Changing a nanobody against an archaeal Roadblock/LAMTOR2 protein

The target is the Roadblock/LAMTOR2 domain-containing protein from Euryarchaeota archaeon.

Target sequence: MLSNIIGDLVDGDSIVAAALINPDGFTIERTSIDLRPNDLMSLFDLTEDADIVSILTTDFTVTRRKFTTGHLVIIQSPKNANIGKARLRLEQSCALIENYL

Starting nanobody, numbered sequentially along the chain: EVQLVESGGGLVQAGGSLRLSCAASGSTSGMRSTGWYRQAPGKQRVVVASITSGGSTKYSNSVKGRFTISRDNAKNTVYLQMNSLKPEDTAVYYCWLYLWDNIQYWGQGTQVTVSS

This is the structural model for those sequences.
């Protein structure tokens, strides 16, 4: 049984899906089969290098958080979600997530 | 809060020109950069052109010398002048706006089709 490192991020409100990617680019955990980390990762190849970046489109919102270990967490939020709440929830969980990395 | 609306796409013959526009509504205070991505069928999105708040521009190698990015700050609009169009330029063109809060806004895209 794999650890549920990122499952507590999903609240059904500001965060509806999450994925954890290792430094080699492989998805090691995801909360939904519908979250396709490889497709979402390519969106962030075109952003500036920052620890946390959000992309808001007309259809969805995704946020990527880089960890010092080289791991990435990607969260998906509904179109009309409070992105500030989602980013805060992710940042508040970072210390716990890091313990498993 | 910020909405981006692209326009100016369409069907054009090879060698022709198009001018894309991207109008921003809402606050654009604290803009860091803006620009255009494109995505051709079955391909990954790639940066076409960008312009920073200080006016610095960058272009992909495939469009240098043919495309020009510019801004009209009074209208909150960024433009992409596309000259000498080739069939390889066929794609959906998306504009983006990147602000100080590390949020990047994308529009819905506008289709550009270049026929031979």
């Amino acid at each position: 049984m794999l650890s549920n490192i990122i499952g507590d991020l999903v609240d059904g409100d500001s965060i509806v899906a999450a994925a954890l990617i290792n430094p080699d680019g492989f998805t090691i955990e995801r909360t939904s089969i519908d979250l396709r980390p490889n497709d979402l990762m390519s969106l962030f190849d075109l952003t500036e290098d920052a620890d946390i970046v959000s992309i808001l489109t007309t259809d969805f919102t995704v946020t990527r958080r880089k960890f010092t270990t080289g791991h990435l967490v990607i969260i998906q939020s509904p179109k009309n979600a409070n992105i500030g709440k989602a980013r805060l929830r992710l940042e508040q969980s970072c210390a716990l997530i890091e313990n498993y990395l | 809060e910020v909405q981006l609306v692209e326009s100016g796409g369409g069907l054009v013959q090879a060698g022709g020109s198009l001018r894309l526009s991207c109008a921003a509504s809402g606050s654009t205070s604290g803009m860091r950069s803006t620009g255009w991505y494109r995505q051709a069928p079955g391909k990954q999105r790639v940066v076409v052109a960008s312009i920073t708040s200080g006016g610095s521009t960058k272009y992909s190698n495939s469009v240098k010398g043919r495309f020009t990015i510019s801004r009209d700050n009074a209208k909150n609009t960024v433009y992409l002048q596309m000259n000498s169009l080739k069939p390889e330029d066929t794609a959906v063109y998306y504009c983006w706006l990147y602000l100080w809060d590390n949020i990047q806004y994308w529009g819905q895209g506008t289709q550009v089709t270049v026929s031979s």

All structures and binding effects here are computed predictions, with no experimental measurements behind them.

Q: Binder Ser33, in CDR1, has no steady contact with the target. What follows from changing serine 33 to methionine?

A: The mutant ranks lower than the starting design and has no reliable binding pose. The contacts do not explain why.

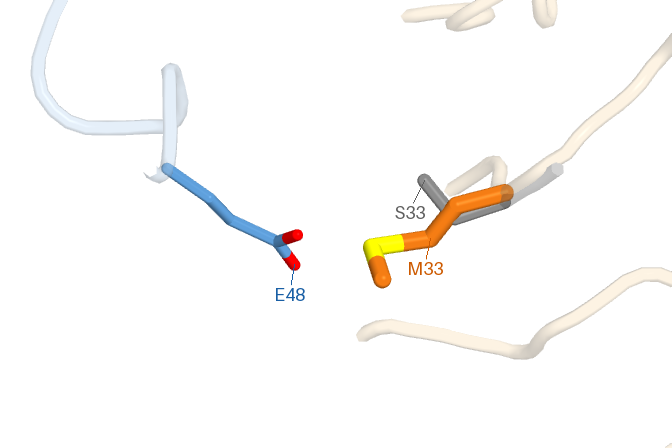
Serine 33 to methionine near target Glu48, with the old side chain gray, the new one orange and the target blue. Each close-up shows one of several predicted models, with close polar atoms joined by dashes; the discussion ignores those that don't recur across predictions.

Q: In CDR3, Asn102 touches target Val53 and Gln104 touches Ile55. Both make backbone hydrogen bonds with target Ser54, and Gln104 also with Leu56. What about asparagine 102 to glycine with glutamine 104 to isoleucine?

A: The pair is predicted to be deleterious, and its placement is uncertain. Glycine may loosen the paired backbone, but either change could be responsible.

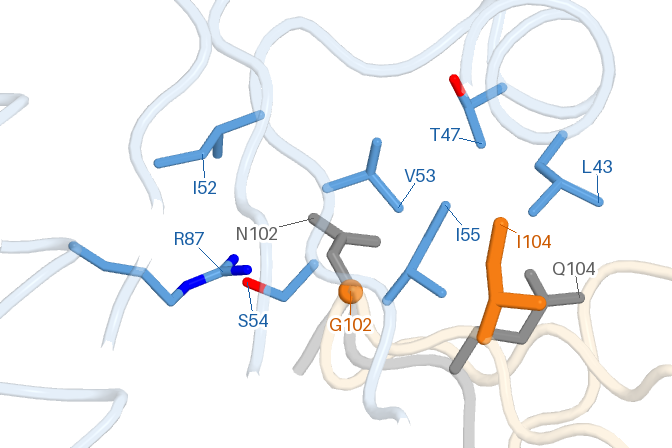
Asparagine 102 to glycine and glutamine 104 to isoleucine, beside target Val53, Ser54 and Ile55.

Q: Arg32, in CDR1, forms a salt bridge with target Glu48. How does arginine 32 to histidine fare?

A: It comes out behind in the prediction, without a dependable pose. Shorter and mostly uncharged, histidine is probably a poorer partner for glutamate.

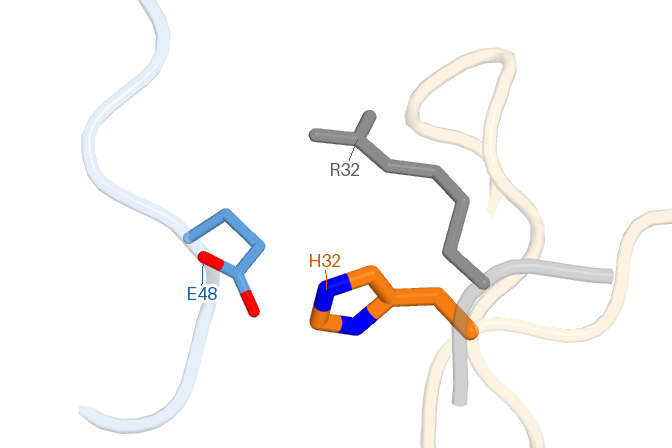
Arginine 32 to histidine, with target Glu48.

Q: Binder Asn102 meets target Val53 and Ser54, while its CDR3 neighbor Ile103 rests on target Leu56. What happens with asparagine 102 to glutamine plus isoleucine 103 to threonine?

A: This mutant ranks far lower and cannot be placed reliably. Polar threonine may suit the leucine poorly, though its effect is not isolated.

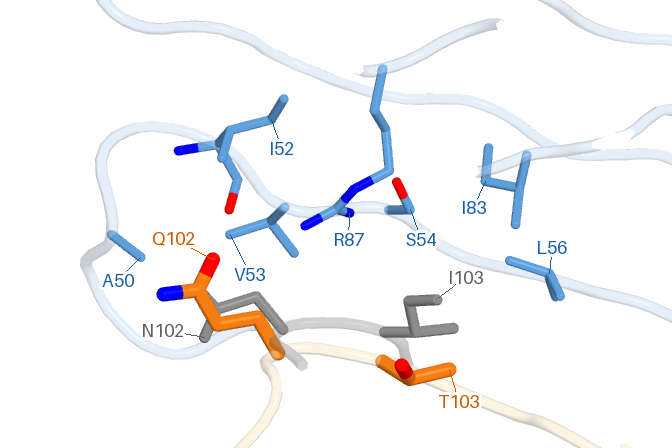
Asparagine 102 to glutamine and isoleucine 103 to threonine, overlaid on the earlier pose near target Val53 and Leu56.

Q: Tyr98, in CDR3, lies against target Glu48. What does tyrosine 98 to glutamate do?

A: It is predicted to be roughly neutral and is not kept. The new side chain only grazes Glu48, which may limit charge repulsion, and binder Ile103 loses contact with target Leu56.

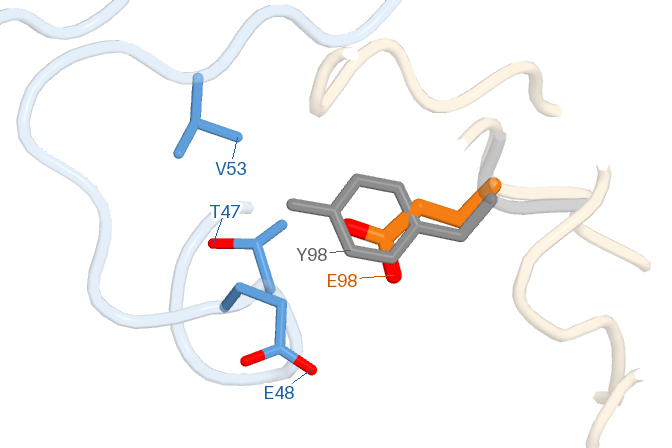
Tyrosine 98 to glutamate, with target Thr47, Glu48 and Val53.

Q: Binder Arg32 pairs with target Glu48, and Tyr105 in CDR3 touches target Leu56. How does arginine 32 to asparagine with tyrosine 105 to arginine compare?

A: It comes out far behind, with no trustworthy pose. Removing the long positive side chain at 32 or putting charge beside the leucine could each contribute.

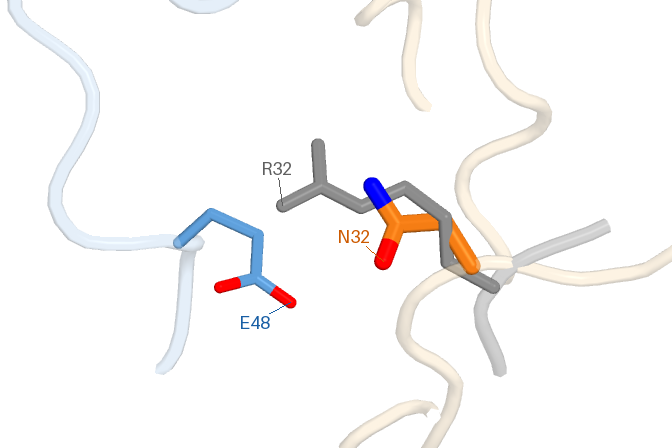
Arginine 32 to asparagine, with target Glu48.

Q: Binder Ile103 and Tyr105 both contact target Leu56. What about isoleucine 103 to leucine with tyrosine 105 to aspartate?

A: The combination is predicted to be strongly deleterious, and no clear binding mode emerges. Aspartate is costly to bury against leucine, though the altered shape at 103 may also matter.

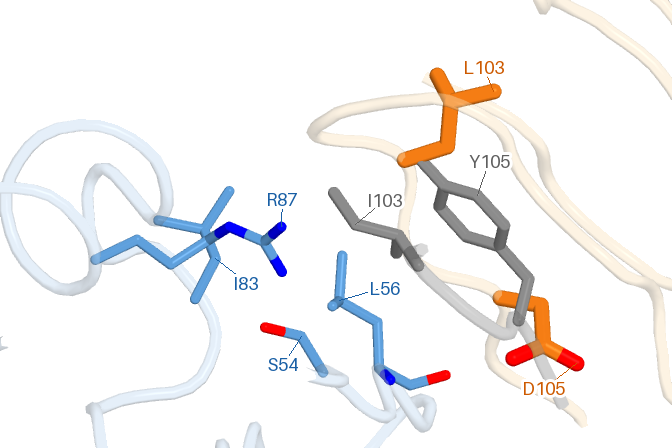
Isoleucine 103 to leucine and tyrosine 105 to aspartate, overlaid on the earlier pose near target Leu56 and Ile83.

Q: Binder Tyr98 touches target Glu48, and Tyr105 touches target Leu56. Where does tyrosine 98 to isoleucine with tyrosine 105 to glutamate rank?

A: It ranks far lower, with an uncertain pose. Charge at 105 is again a plausible cause, but again it arrives with another change.

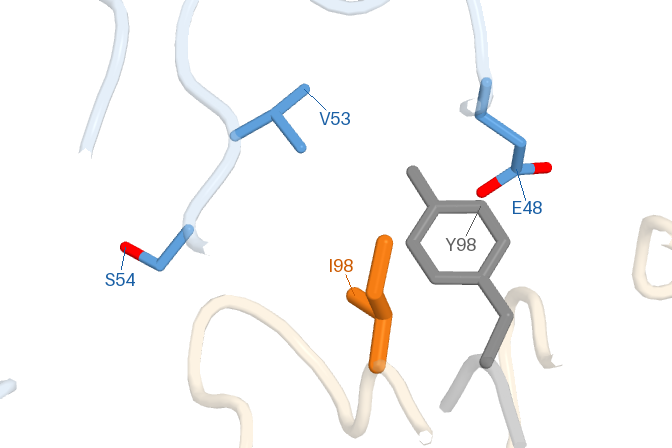
Tyrosine 98 to isoleucine, with target Glu48, Val53 and Ser54.

Q: Binder Tyr105 lies on target Leu56. What is the effect of tyrosine 105 to phenylalanine?

A: The ranking is about level, so the starting design remains the current lead. Phe105 still touches Leu56, although binder Ile103 no longer does. The hydroxyl appears dispensable.

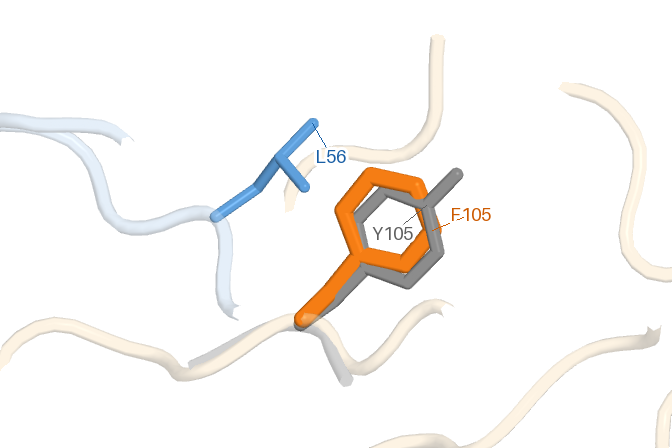
Tyrosine 105 to phenylalanine, with target Leu56.

Q: At that same contact with target Leu56, what does tyrosine 105 to isoleucine do?

A: It ranks higher and becomes the current lead. Ile105 keeps the contact, while framework Trp106 loses its contact with target Thr57. A compact, branched hydrocarbon may fit against Leu56 better than a ring does.

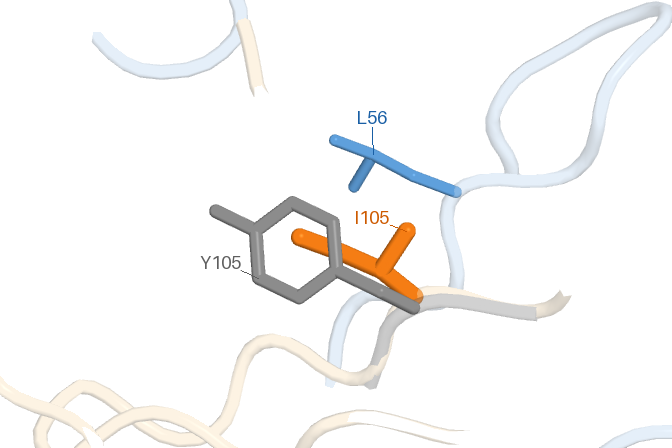
Tyrosine 105 to isoleucine, with target Leu56.

Q: In the current lead, Ile103 also touches target Leu56. How does isoleucine 103 to alanine fare?

A: It comes out far behind in the prediction and lacks a reliable pose. This single change suggests that 103 needs more hydrophobic bulk than a methyl group supplies.

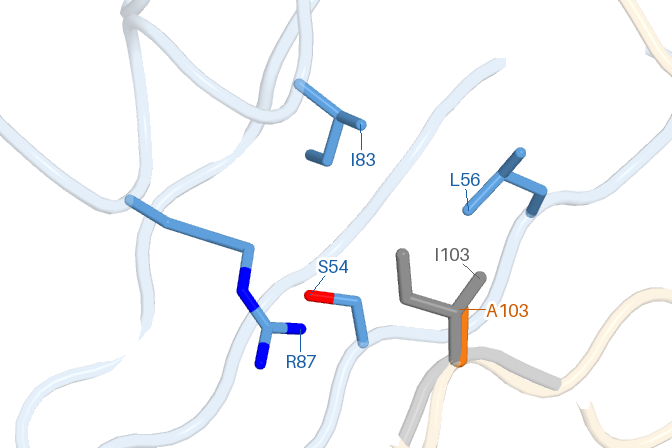
Isoleucine 103 to alanine, overlaid on the earlier pose near target Leu56, Ile83 and Arg87.

Q: Binder Asn102 shares a backbone hydrogen bond with target Ser54, and Ile105 meets target Leu56. What about asparagine 102 to valine with isoleucine 105 to aspartate?

A: A strongly deleterious effect is predicted, with no convincing placement. This fits Leu56 disfavoring a charged neighbor, although valine may share the blame.

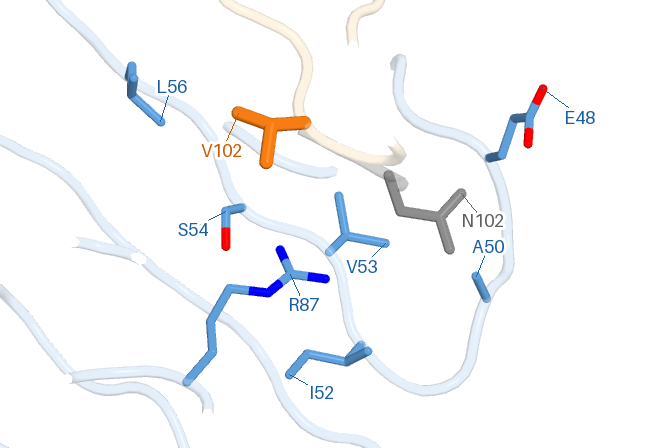
Asparagine 102 to valine, overlaid on the earlier pose near target Val53, Ser54 and Arg87.

Q: Binder Arg32 still forms its salt bridge with target Glu48. What follows from arginine 32 to phenylalanine?

A: The mutant ranks far lower, and its pose is unresolved. A nonpolar ring probably makes a poor substitute for a flexible, positive side chain beside this acid.

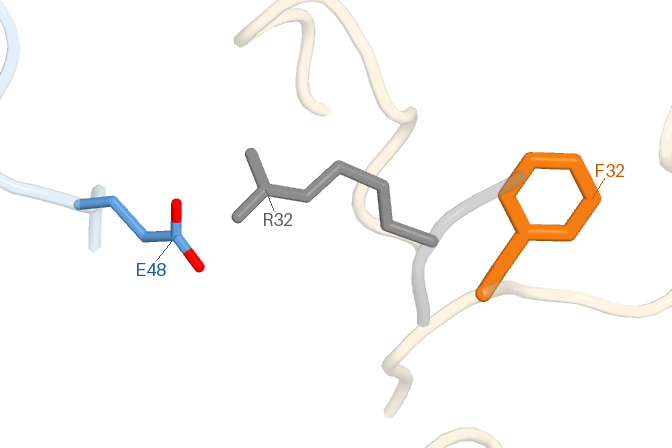
Arginine 32 to phenylalanine, with target Glu48.

Q: The backbone of binder Asn102 bonds to target Ser54, and that of Gln104 to target Ser54 and Leu56. How does asparagine 102 to phenylalanine with glutamine 104 to leucine compare?

A: It comes out ahead in the prediction and becomes the current lead. The backbone bonds persist. Phe102 adds contacts with target Ala50 and Val53 and a backbone hydrogen bond to Arg87, while Leu104 reaches target Leu46 and Ile55.

Elsewhere, binder Trp96 meets target Leu46, and Tyr98 shifts from target Glu48 to Thr47. Binder Arg32 loses its salt bridge, and Trp106 leaves target Ile55. Added hydrophobic packing probably outweighs these losses, but neither change can be credited alone.

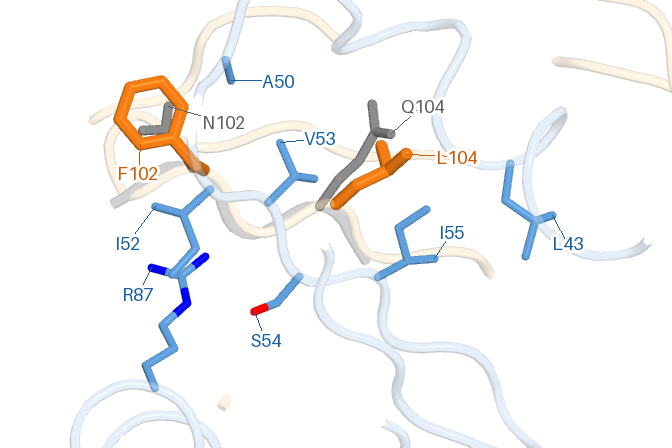
Asparagine 102 to phenylalanine and glutamine 104 to leucine, with target Ala50, Val53, Ile55 and Arg87.

Q: Binder Ser33 has no stable partner, while Phe102 contacts target Ala50, Val53, Ser54 and Arg87. What happens with serine 33 to aspartate plus phenylalanine 102 to aspartate?

A: The pair is predicted to be beneficial and joins the current lead. Asp102 keeps all those contacts except Ala50, and Asp33 sits near the like charge of target Glu48. Binder Tyr98 regains Glu48 and hydrogen bonds to its backbone, Leu104 gains target Thr47, and Trp106 leaves target Leu43.

An acid near Arg87, or the new Tyr98 bond, may offset the repulsion at 33. The separate effects of the two changes are unknown.

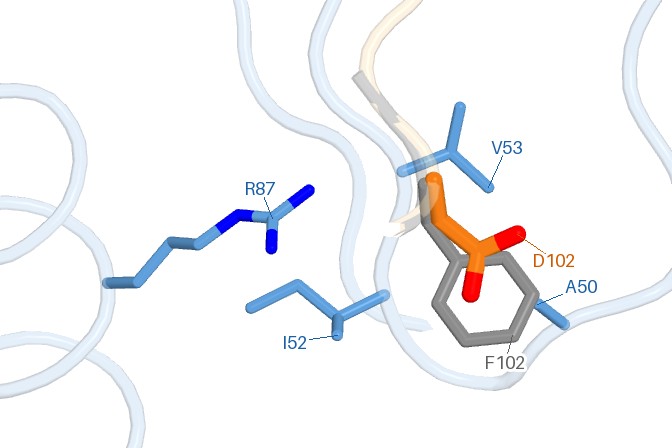
Phenylalanine 102 to aspartate, with target Ala50, Val53 and Arg87.

Q: Binder Tyr98 touches target Thr47 and Glu48, bonding to the latter's backbone, and Leu104 lies against target Leu46, Thr47 and Ile55. What about tyrosine 98 to leucine with leucine 104 to isoleucine?

A: This mutant ranks lower. Leu98 keeps only Thr47, while Ile104 trades Thr47 for target Val53 and retains its backbone bonds. Binder Asp102 moves from target Val53 to Ala50, Trp106 regains target Leu43, and Asp33 is no longer near Glu48. Losing the tyrosine's hydrogen bond may matter, as may the different branching at 104.

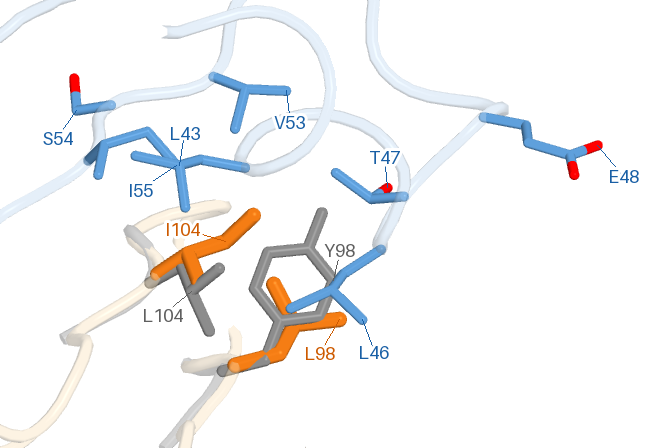
Tyrosine 98 to leucine and leucine 104 to isoleucine, with target Leu46, Thr47, Glu48 and Ile55.

The best design overall carries serine 33 to aspartate, asparagine 102 to aspartate, glutamine 104 to leucine and tyrosine 105 to isoleucine. It ranks far higher than the start, and its interface is predicted with moderate confidence.

Final sequence: EVQLVESGGGLVQAGGSLRLSCAASGSTSGMRDTGWYRQAPGKQRVVVASITSGGSTKYSNSVKGRFTISRDNAKNTVYLQMNSLKPEDTAVYYCWLYLWDDILIWGQGTQVTVSS

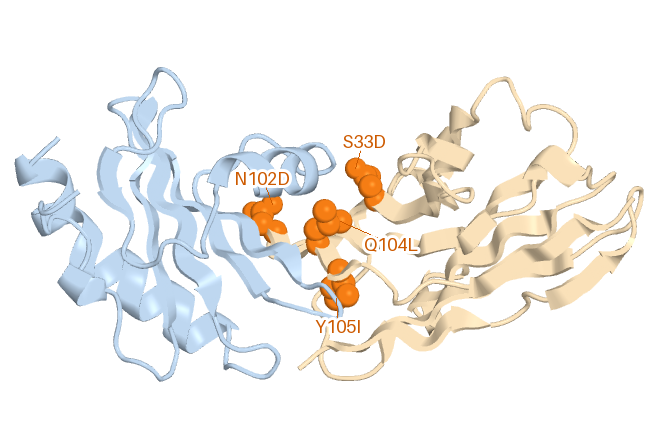
The final complex, with the target pale blue, the binder pale orange and side chains that differ from the start as orange spheres.

The predictions favor a binder whose backbone at 102, 104 and 106 pairs with the target strand at Ser54 and Leu56, with further backbone bonds from 101 and 102 to target Arg87. Hydrophobic side chains flank this pairing: Ile103 and Ile105 on target Leu56, Leu104 on target Leu46 and Ile55, and Tyr37, Trp96 and Trp106 on target Leu46. Position 102 accepts phenylalanine or aspartate, each seen only alongside another change.

Beside target Glu48, the predictions favor arginine at 32, even though it ends up packing there without a salt bridge. Binder Tyr98 adds a hydrogen bond, although glutamate is tolerated at that position in the starting design. The changes to avoid are alanine at 103, histidine or phenylalanine at 32, methionine at 33 and, judging only from paired changes, a charge of either sign at 105.